Editing a nanobody against a Paenibacillus PqqD family protein

A phenylalanine on one of the target's helices lay at the heart of this site, in a hydrophobic patch bordered by charged side chains. The target was a PqqD family protein from an unclassified Paenibacillus, possibly a single domain of it, and the binder was a nanobody of 124 residues. All structures and changes in binding described here were computed, and none was checked by experiment.

Target: MKNKINKHLIVYEEDEEIILLNLVDNKFFALDFISSIFWKQINLEKENKEIVDYISKQFEVTKEQVQKDLEIFLRDLKKSGVIITE

Starting nanobody: QVQLVESGGGLVQAGDSLRLACAASGITDSISNMGWFRQAPGKEREYIARIISLLGGTYYADSVKGRYTISRDNAKNTAYLQMNSLKPEDTANYYCAAADDVFRRVGESQYDYWGQGTQVTVSS

Here is the predicted structure of the unmutated complex.
Amino acid sequence: MKNKINKHLIVYEEDEEIILLNLVDNKFFALDFISSIFWKQINLEKENKEIVDYISKQFEVTKEQVQKDLEIFLRDLKKSGVIITE
Amino acid sequence: QVQLVESGGGLVQAGDSLRLACAASGITDSISNMGWFRQAPGKEREYIARIISLLGGTYYADSVKGRYTISRDNAKNTAYLQMNSLKPEDTANYYCAAADDVFRRVGESQYDYWGQGTQVTVSS
Repeated sequence: MKNKINKHLIVYEEDEEIILLNLVDNKFFALDFISSIFWKQINLEKENKEIVDYISKQFEVTKEQVQKDLEIFLRDLKKSGVIITE
Repeated sequence: QVQLVESGGGLVQAGDSLRLACAASGITDSISNMGWFRQAPGKEREYIARIISLLGGTYYADSVKGRYTISRDNAKNTAYLQMNSLKPEDTANYYCAAADDVFRRVGESQYDYWGQGTQVTVSS
């Protein structure tokens, strides 16, 4: 399953943090270091399984923990309008 | 609704350690972000620490970095603040706060839920 990024976002990155600005409703969201890593993987248009595999290896955590965390992050991104899933 | 209840405050001496707990109850399965603030007498409320659900990512204010550790037990929906090497200037009312998403929070107006606070007093 692929996640579709809202094309009306401005993305600003500084010092391992990311700011997302939605141009349609002028809301912004800040991502800290960990959230930014998840965001960057999503922004590479990977399948969720590939994202889980990468983060699991990168941080030496179980795939089950990463899958749960990714689902939470995607839920929050969808709720905010940052991503769209069909 | 979510309710937050802080506990673990008290009177201690400089150099001591203390552990605060913040228990969340109600509809808590959406809580992705829990943080701690403190307010000393006559001062503005200070944002001191937070933890998010994503791999337990944390933030600490410079004033407590290296001395305080935030952690979370997701099964109990409880955040903990371990406070070591306490100083008289750490004397404050400590507040727990929570939010429904993992986005970075700065300042108190960006949190959805608040506890009533627990007093920590550090004597010299």

Numbering runs sequentially along each chain, with no antibody scheme. The central phenylalanine, target F73, was met by binder L54 from CDR2 and V102 from CDR3. At the border, binder R50 and R104 formed salt bridges with target D32 and E17, respectively. Each candidate carried edits to the nanobody and was compared with the reference, the best design so far.

D100E, in CDR3, left the modelled interface about as good as before. The aspartate had only grazed target D76 and K79, while the glutamate made a backbone hydrogen bond to K79. That contact brought no clear benefit, and the starting design remained the reference.

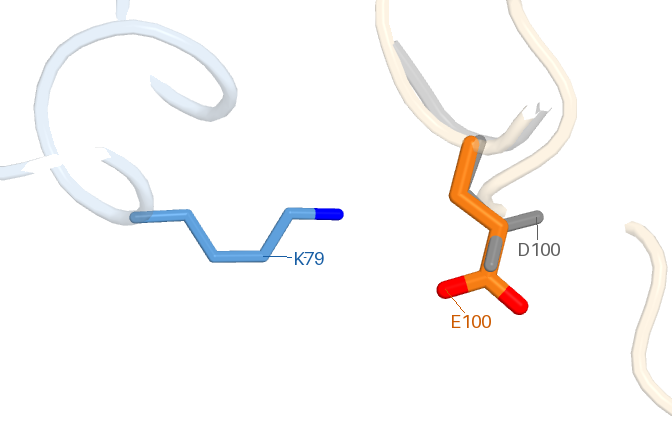
D100E near target K79, with the old side chain in gray, the new one in orange and target residues in blue. Throughout, dashed lines are the polar contacts of just the one model drawn; the description keeps to bonds found in a majority of the models.

S53G+D101N was expected to be a weaker binder. Binder S53 in CDR2 had lightly touched target D69 and I72, and binder D101 in CDR3 had rested against target D76. The candidate could not be placed reliably, so neither added flexibility nor lost charge could be singled out.

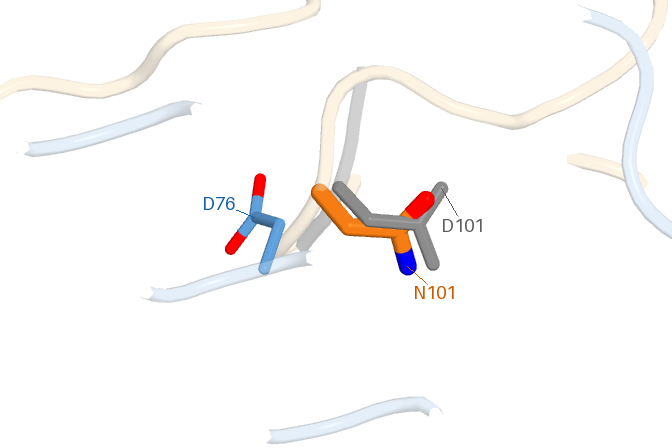
D101N beside target D76.

With F103D, the modelled interface deteriorated sharply. This CDR3 phenylalanine had nestled among target F29, L31, L77 and S80, and no dependable pose emerged without it. A small, charged carboxylate probably suited that largely hydrophobic pocket poorly.

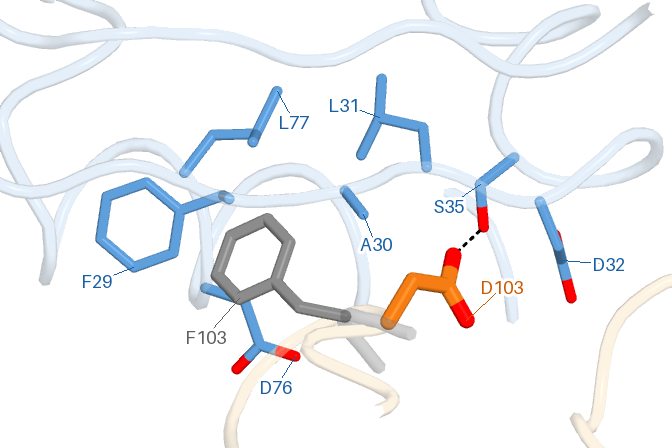
F103D among target residues including F29, L31 and L77.

F103H was also expected to be a much weaker binder, with no clear placement on the target. Histidine kept a flat ring but was smaller and more polar, suggesting that the pocket needed hydrophobic bulk as well as ring shape.

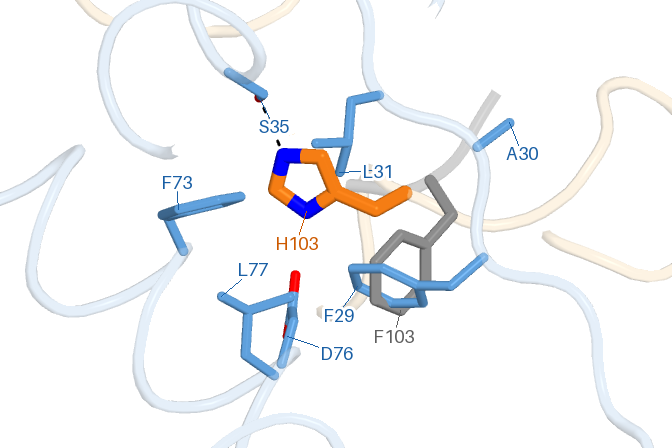
F103H with nearby target residues including F29, L31, F73 and L77.

S53T+D100E made little difference to predicted binding. Binder T53 brushed target Q65 as well as D69 and I72, and E100 again made its backbone hydrogen bond to target K79. Binder V106 also gained contact with target F28, but the reference stayed unchanged.

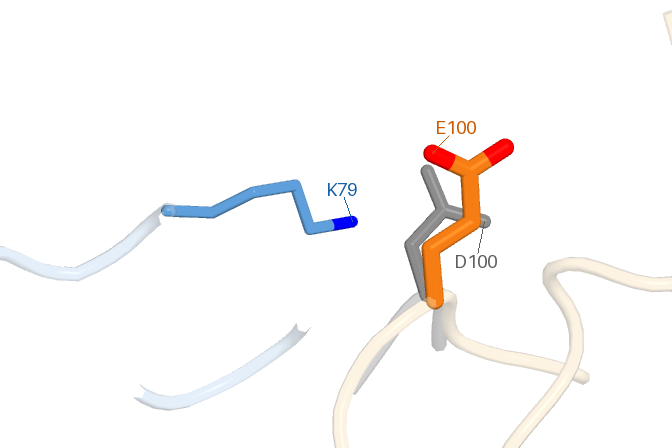
D100E beside target K79.

L55G, in CDR2, made the modelled interface far worse. The leucine had lain against target I34, F38 and F59 and made a backbone hydrogen bond to target D69. Glycine left no side chain to cover that patch and may have loosened the loop, either of which could explain why the pose became uncertain.

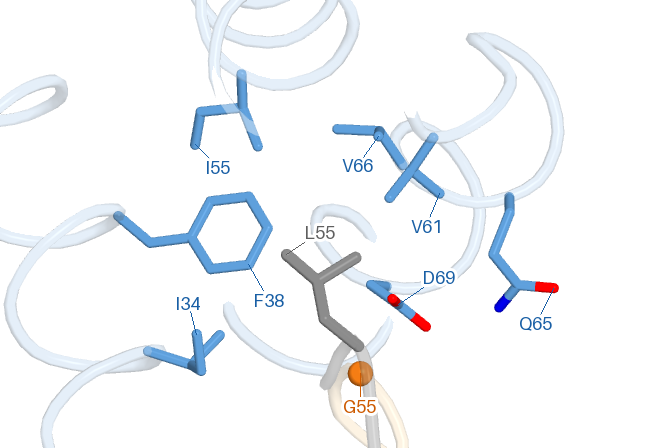
L55G facing target residues including I34, F38 and D69.

For V102A+F103Y, the prediction was a much weaker binder. Binder V102 had contacted target F73 and made a backbone hydrogen bond to target D76. Alanine shortened that side chain while tyrosine added a hydroxyl to the pocket ring. No reliable pose resulted, and the paired edits left tyrosine's own effect unknown.

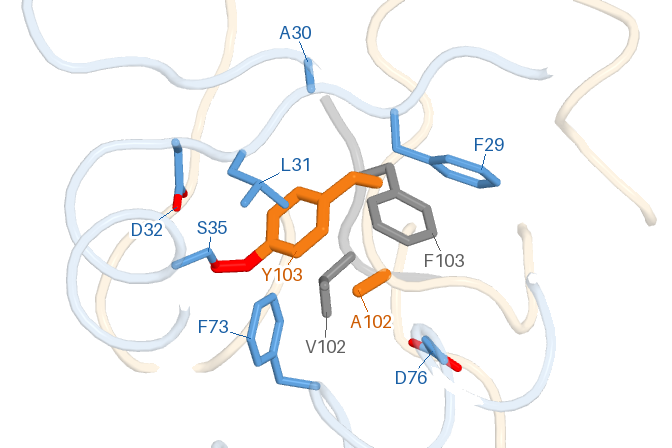
V102A+F103Y near target residues including F29, L31, F73 and D76.

The modelled interface deteriorated greatly with L54S+F103Q. Binder L54 had touched target S35, F38 and F73, so this candidate made a hydrophobic contact polar in both CDR2 and CDR3. It found no convincing placement, and the share of each edit could not be separated.

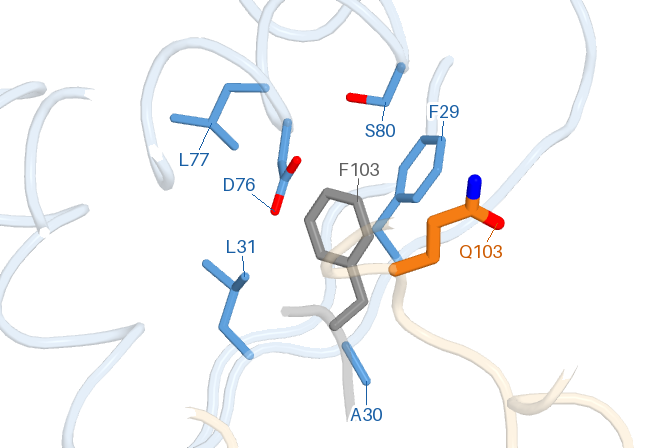
F103Q, laid onto the earlier design's pose, with target residues including F29, L31 and L77.

D101Q+F103D was expected to bind far more weakly. Its pose was unresolved, leaving no evidence of how glutamine would meet target D76. F103D alone had already produced a large loss, so little could be learned about D101Q.

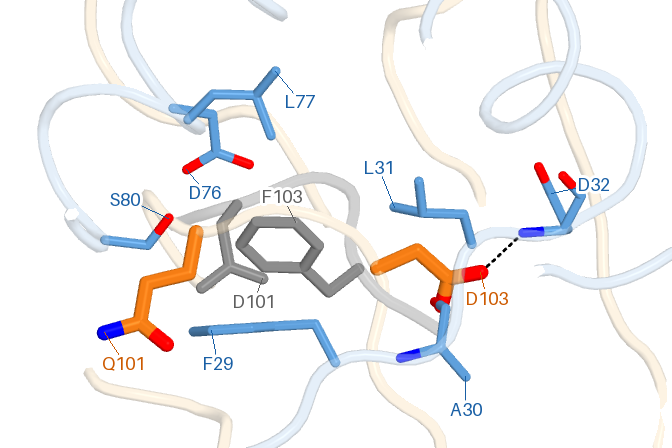
D101Q+F103D near target residues including F29, L31, D76 and L77.

S32L+F103S brought a steep decline in the modelled interface. Binder S32, in CDR1, had only skimmed target I72 and D76, and the leucine's contacts could not be established. Losing the ring at binder position 103 was the likelier cause, given the earlier single edits there.

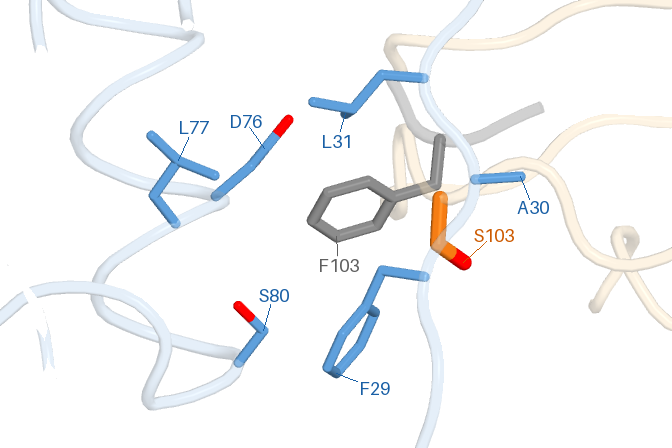
F103S, superimposed on the earlier design's pose, with target residues including F29, L31 and S80.

S32E was expected to be a stronger binder. Where serine had scarcely reached the target, glutamate lay along target I72 and R75 and formed a salt bridge with R75. Its extra length and negative charge appeared to suit this edge of the helix. This candidate became the reference.

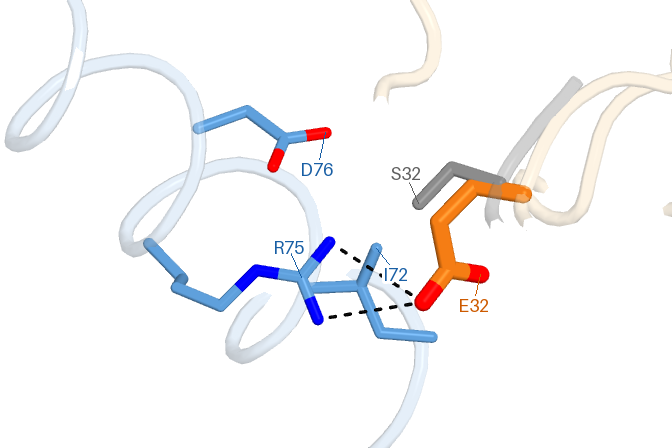
S32E alongside target I72, R75 and D76.

Under F103N, the modelled interface deteriorated severely. In the new reference, the phenylalanine touched target F29, L31, D76, L77 and S80, whereas the asparagine variant had no trustworthy pose. A small, neutral amide apparently could not replace the ring, even with S32E present.

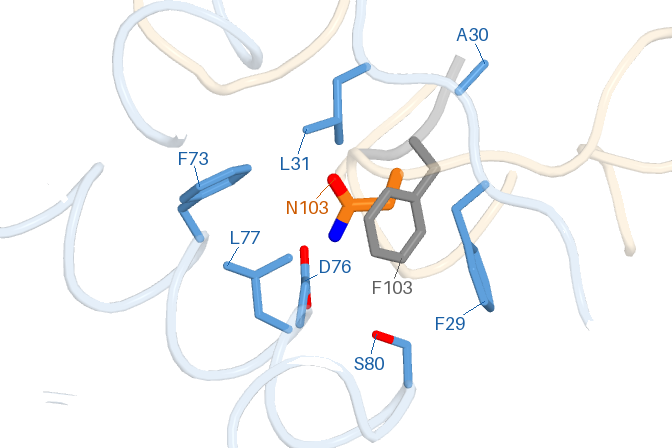
F103N amid target residues including F29, L31, L77 and S80.

E32S+V102A was predicted to be a much weaker binder. It gave up the glutamate that had paired with target R75, trimmed the valine that had met target F73, and could not be positioned with confidence. Because it amounted to the starting design with V102A alone, and that design had held a defined pose, the valine's bulk appeared to matter in its own right.

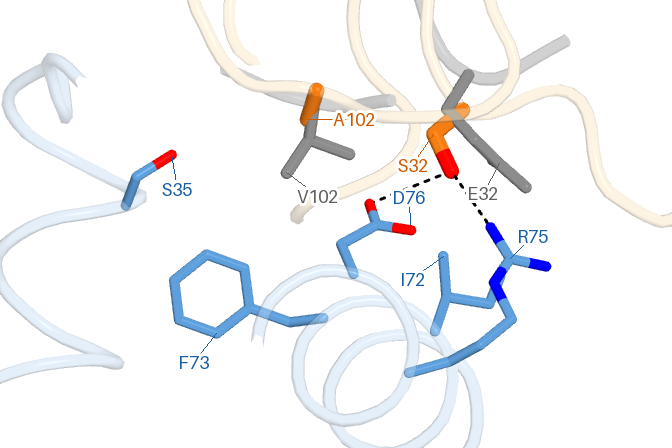
E32S+V102A near target residues including I72, F73 and R75.

D101E+R104Q, both in CDR3, worsened the modelled interface. Binder E101 kept contact with target D76 and gained a salt bridge with target K79, while binder V106 gained a backbone hydrogen bond with target F28. Binder Q104 preserved the backbone pairing with target A30 but lost the arginine's salt bridge to target E17 and its packing against both residues. Binder E32 also lost its packing against target R75. The losses seemed to outweigh the gains, though neither edit was tested alone.

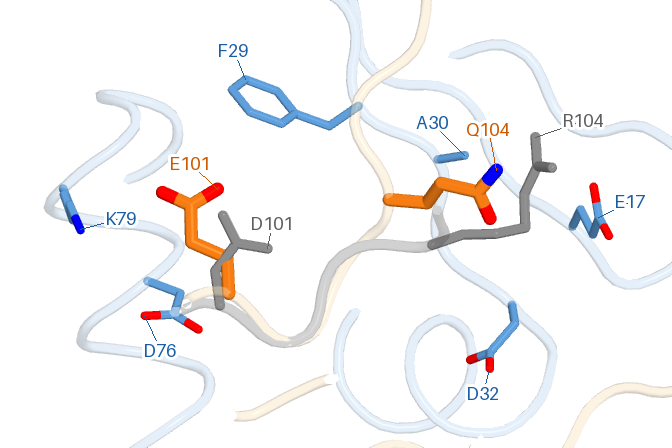
D101E+R104Q with target residues including E17, A30, D76 and K79.

I52T+D100T was expected to be a far stronger binder. Local contacts explained little: binder I52 in CDR2 had grazed target D32 and S35, T52 grazed only D32, and T100 retained the backbone hydrogen bond to target R75 that D100 made in the reference. Elsewhere, binder Y59 settled against target D32 and hydrogen-bonded to the backbone of target I34, and binder R104 added a salt bridge with target D32. The loops may have seated better, but neither edit could be credited individually. Both were carried into the new reference.

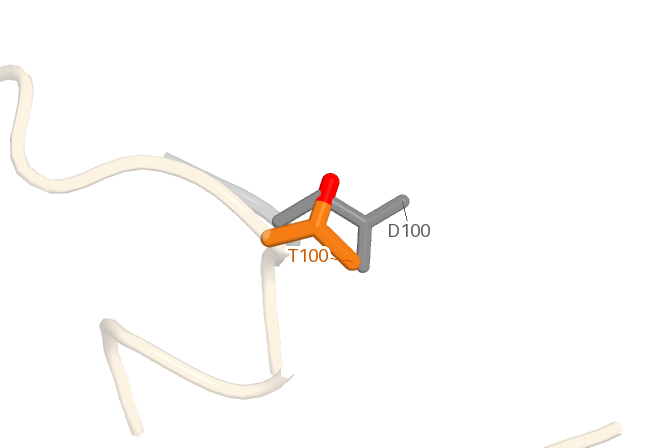
D100T, with no target residue close enough to be drawn.

With G57A+R105K, the modelled interface improved. Binder G57 in CDR2 had hardly touched target I34, whereas alanine sat against it. Neither arginine nor lysine at CDR3 position 105 made steady contact with the target. The added methyl group was therefore a plausible, though unisolated, explanation, and both edits were kept.

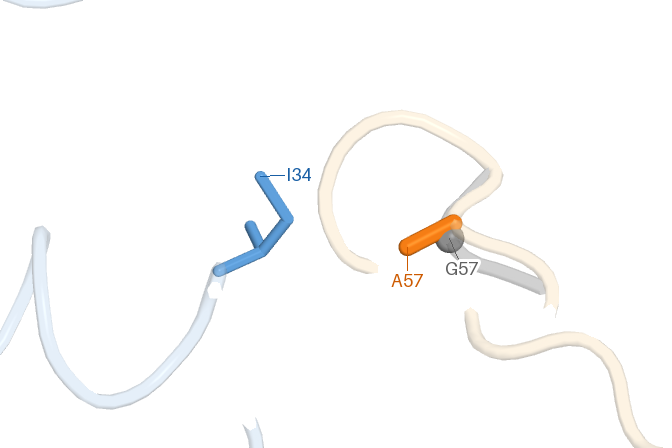
G57A next to target I34.

The best design overall carried S32E+I52T+G57A+D100T+R105K. It had a confidently modelled interface and was expected to be a far stronger binder than the starting nanobody.

Final nanobody: QVQLVESGGGLVQAGDSLRLACAASGITDSIENMGWFRQAPGKEREYIARITSLLGATYYADSVKGRYTISRDNAKNTAYLQMNSLKPEDTANYYCAAATDVFRKVGESQYDYWGQGTQVTVSS

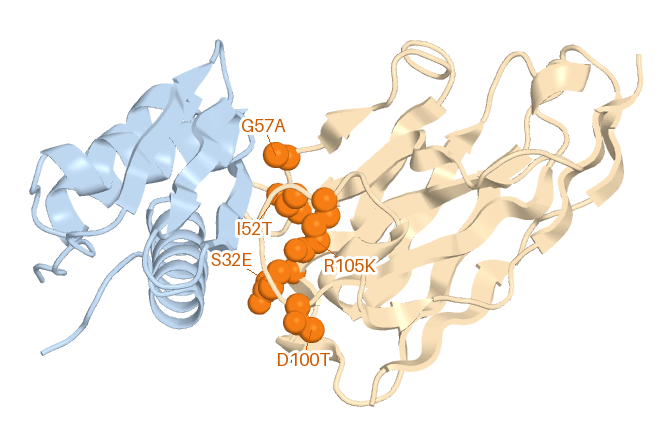
The final complex, with the target in pale blue, the binder in pale orange and side chains that differ from the start as orange spheres.

For this target, the predictions favored a hydrophobic core: binder F103 in the pocket of target F29, L31 and L77, binder L55 over target I34, F38 and F59, and binder V102 against target F73. Binder L54 also covered F73, though it was never edited alone.

Around that core, they favored a long acidic side chain at binder position 32 to meet target R75, and arginines at binder positions 50 and 104 facing the acidic edge formed by target D32 and E17. Binder Y59 and a small hydrophobic A57 added contacts around target I34, while the threonines at binder positions 52 and 100 were supported only as a pair. The predictions argued most firmly against smaller polar or charged replacements for binder F103, and against cutting back the side chains of binder L55 or V102.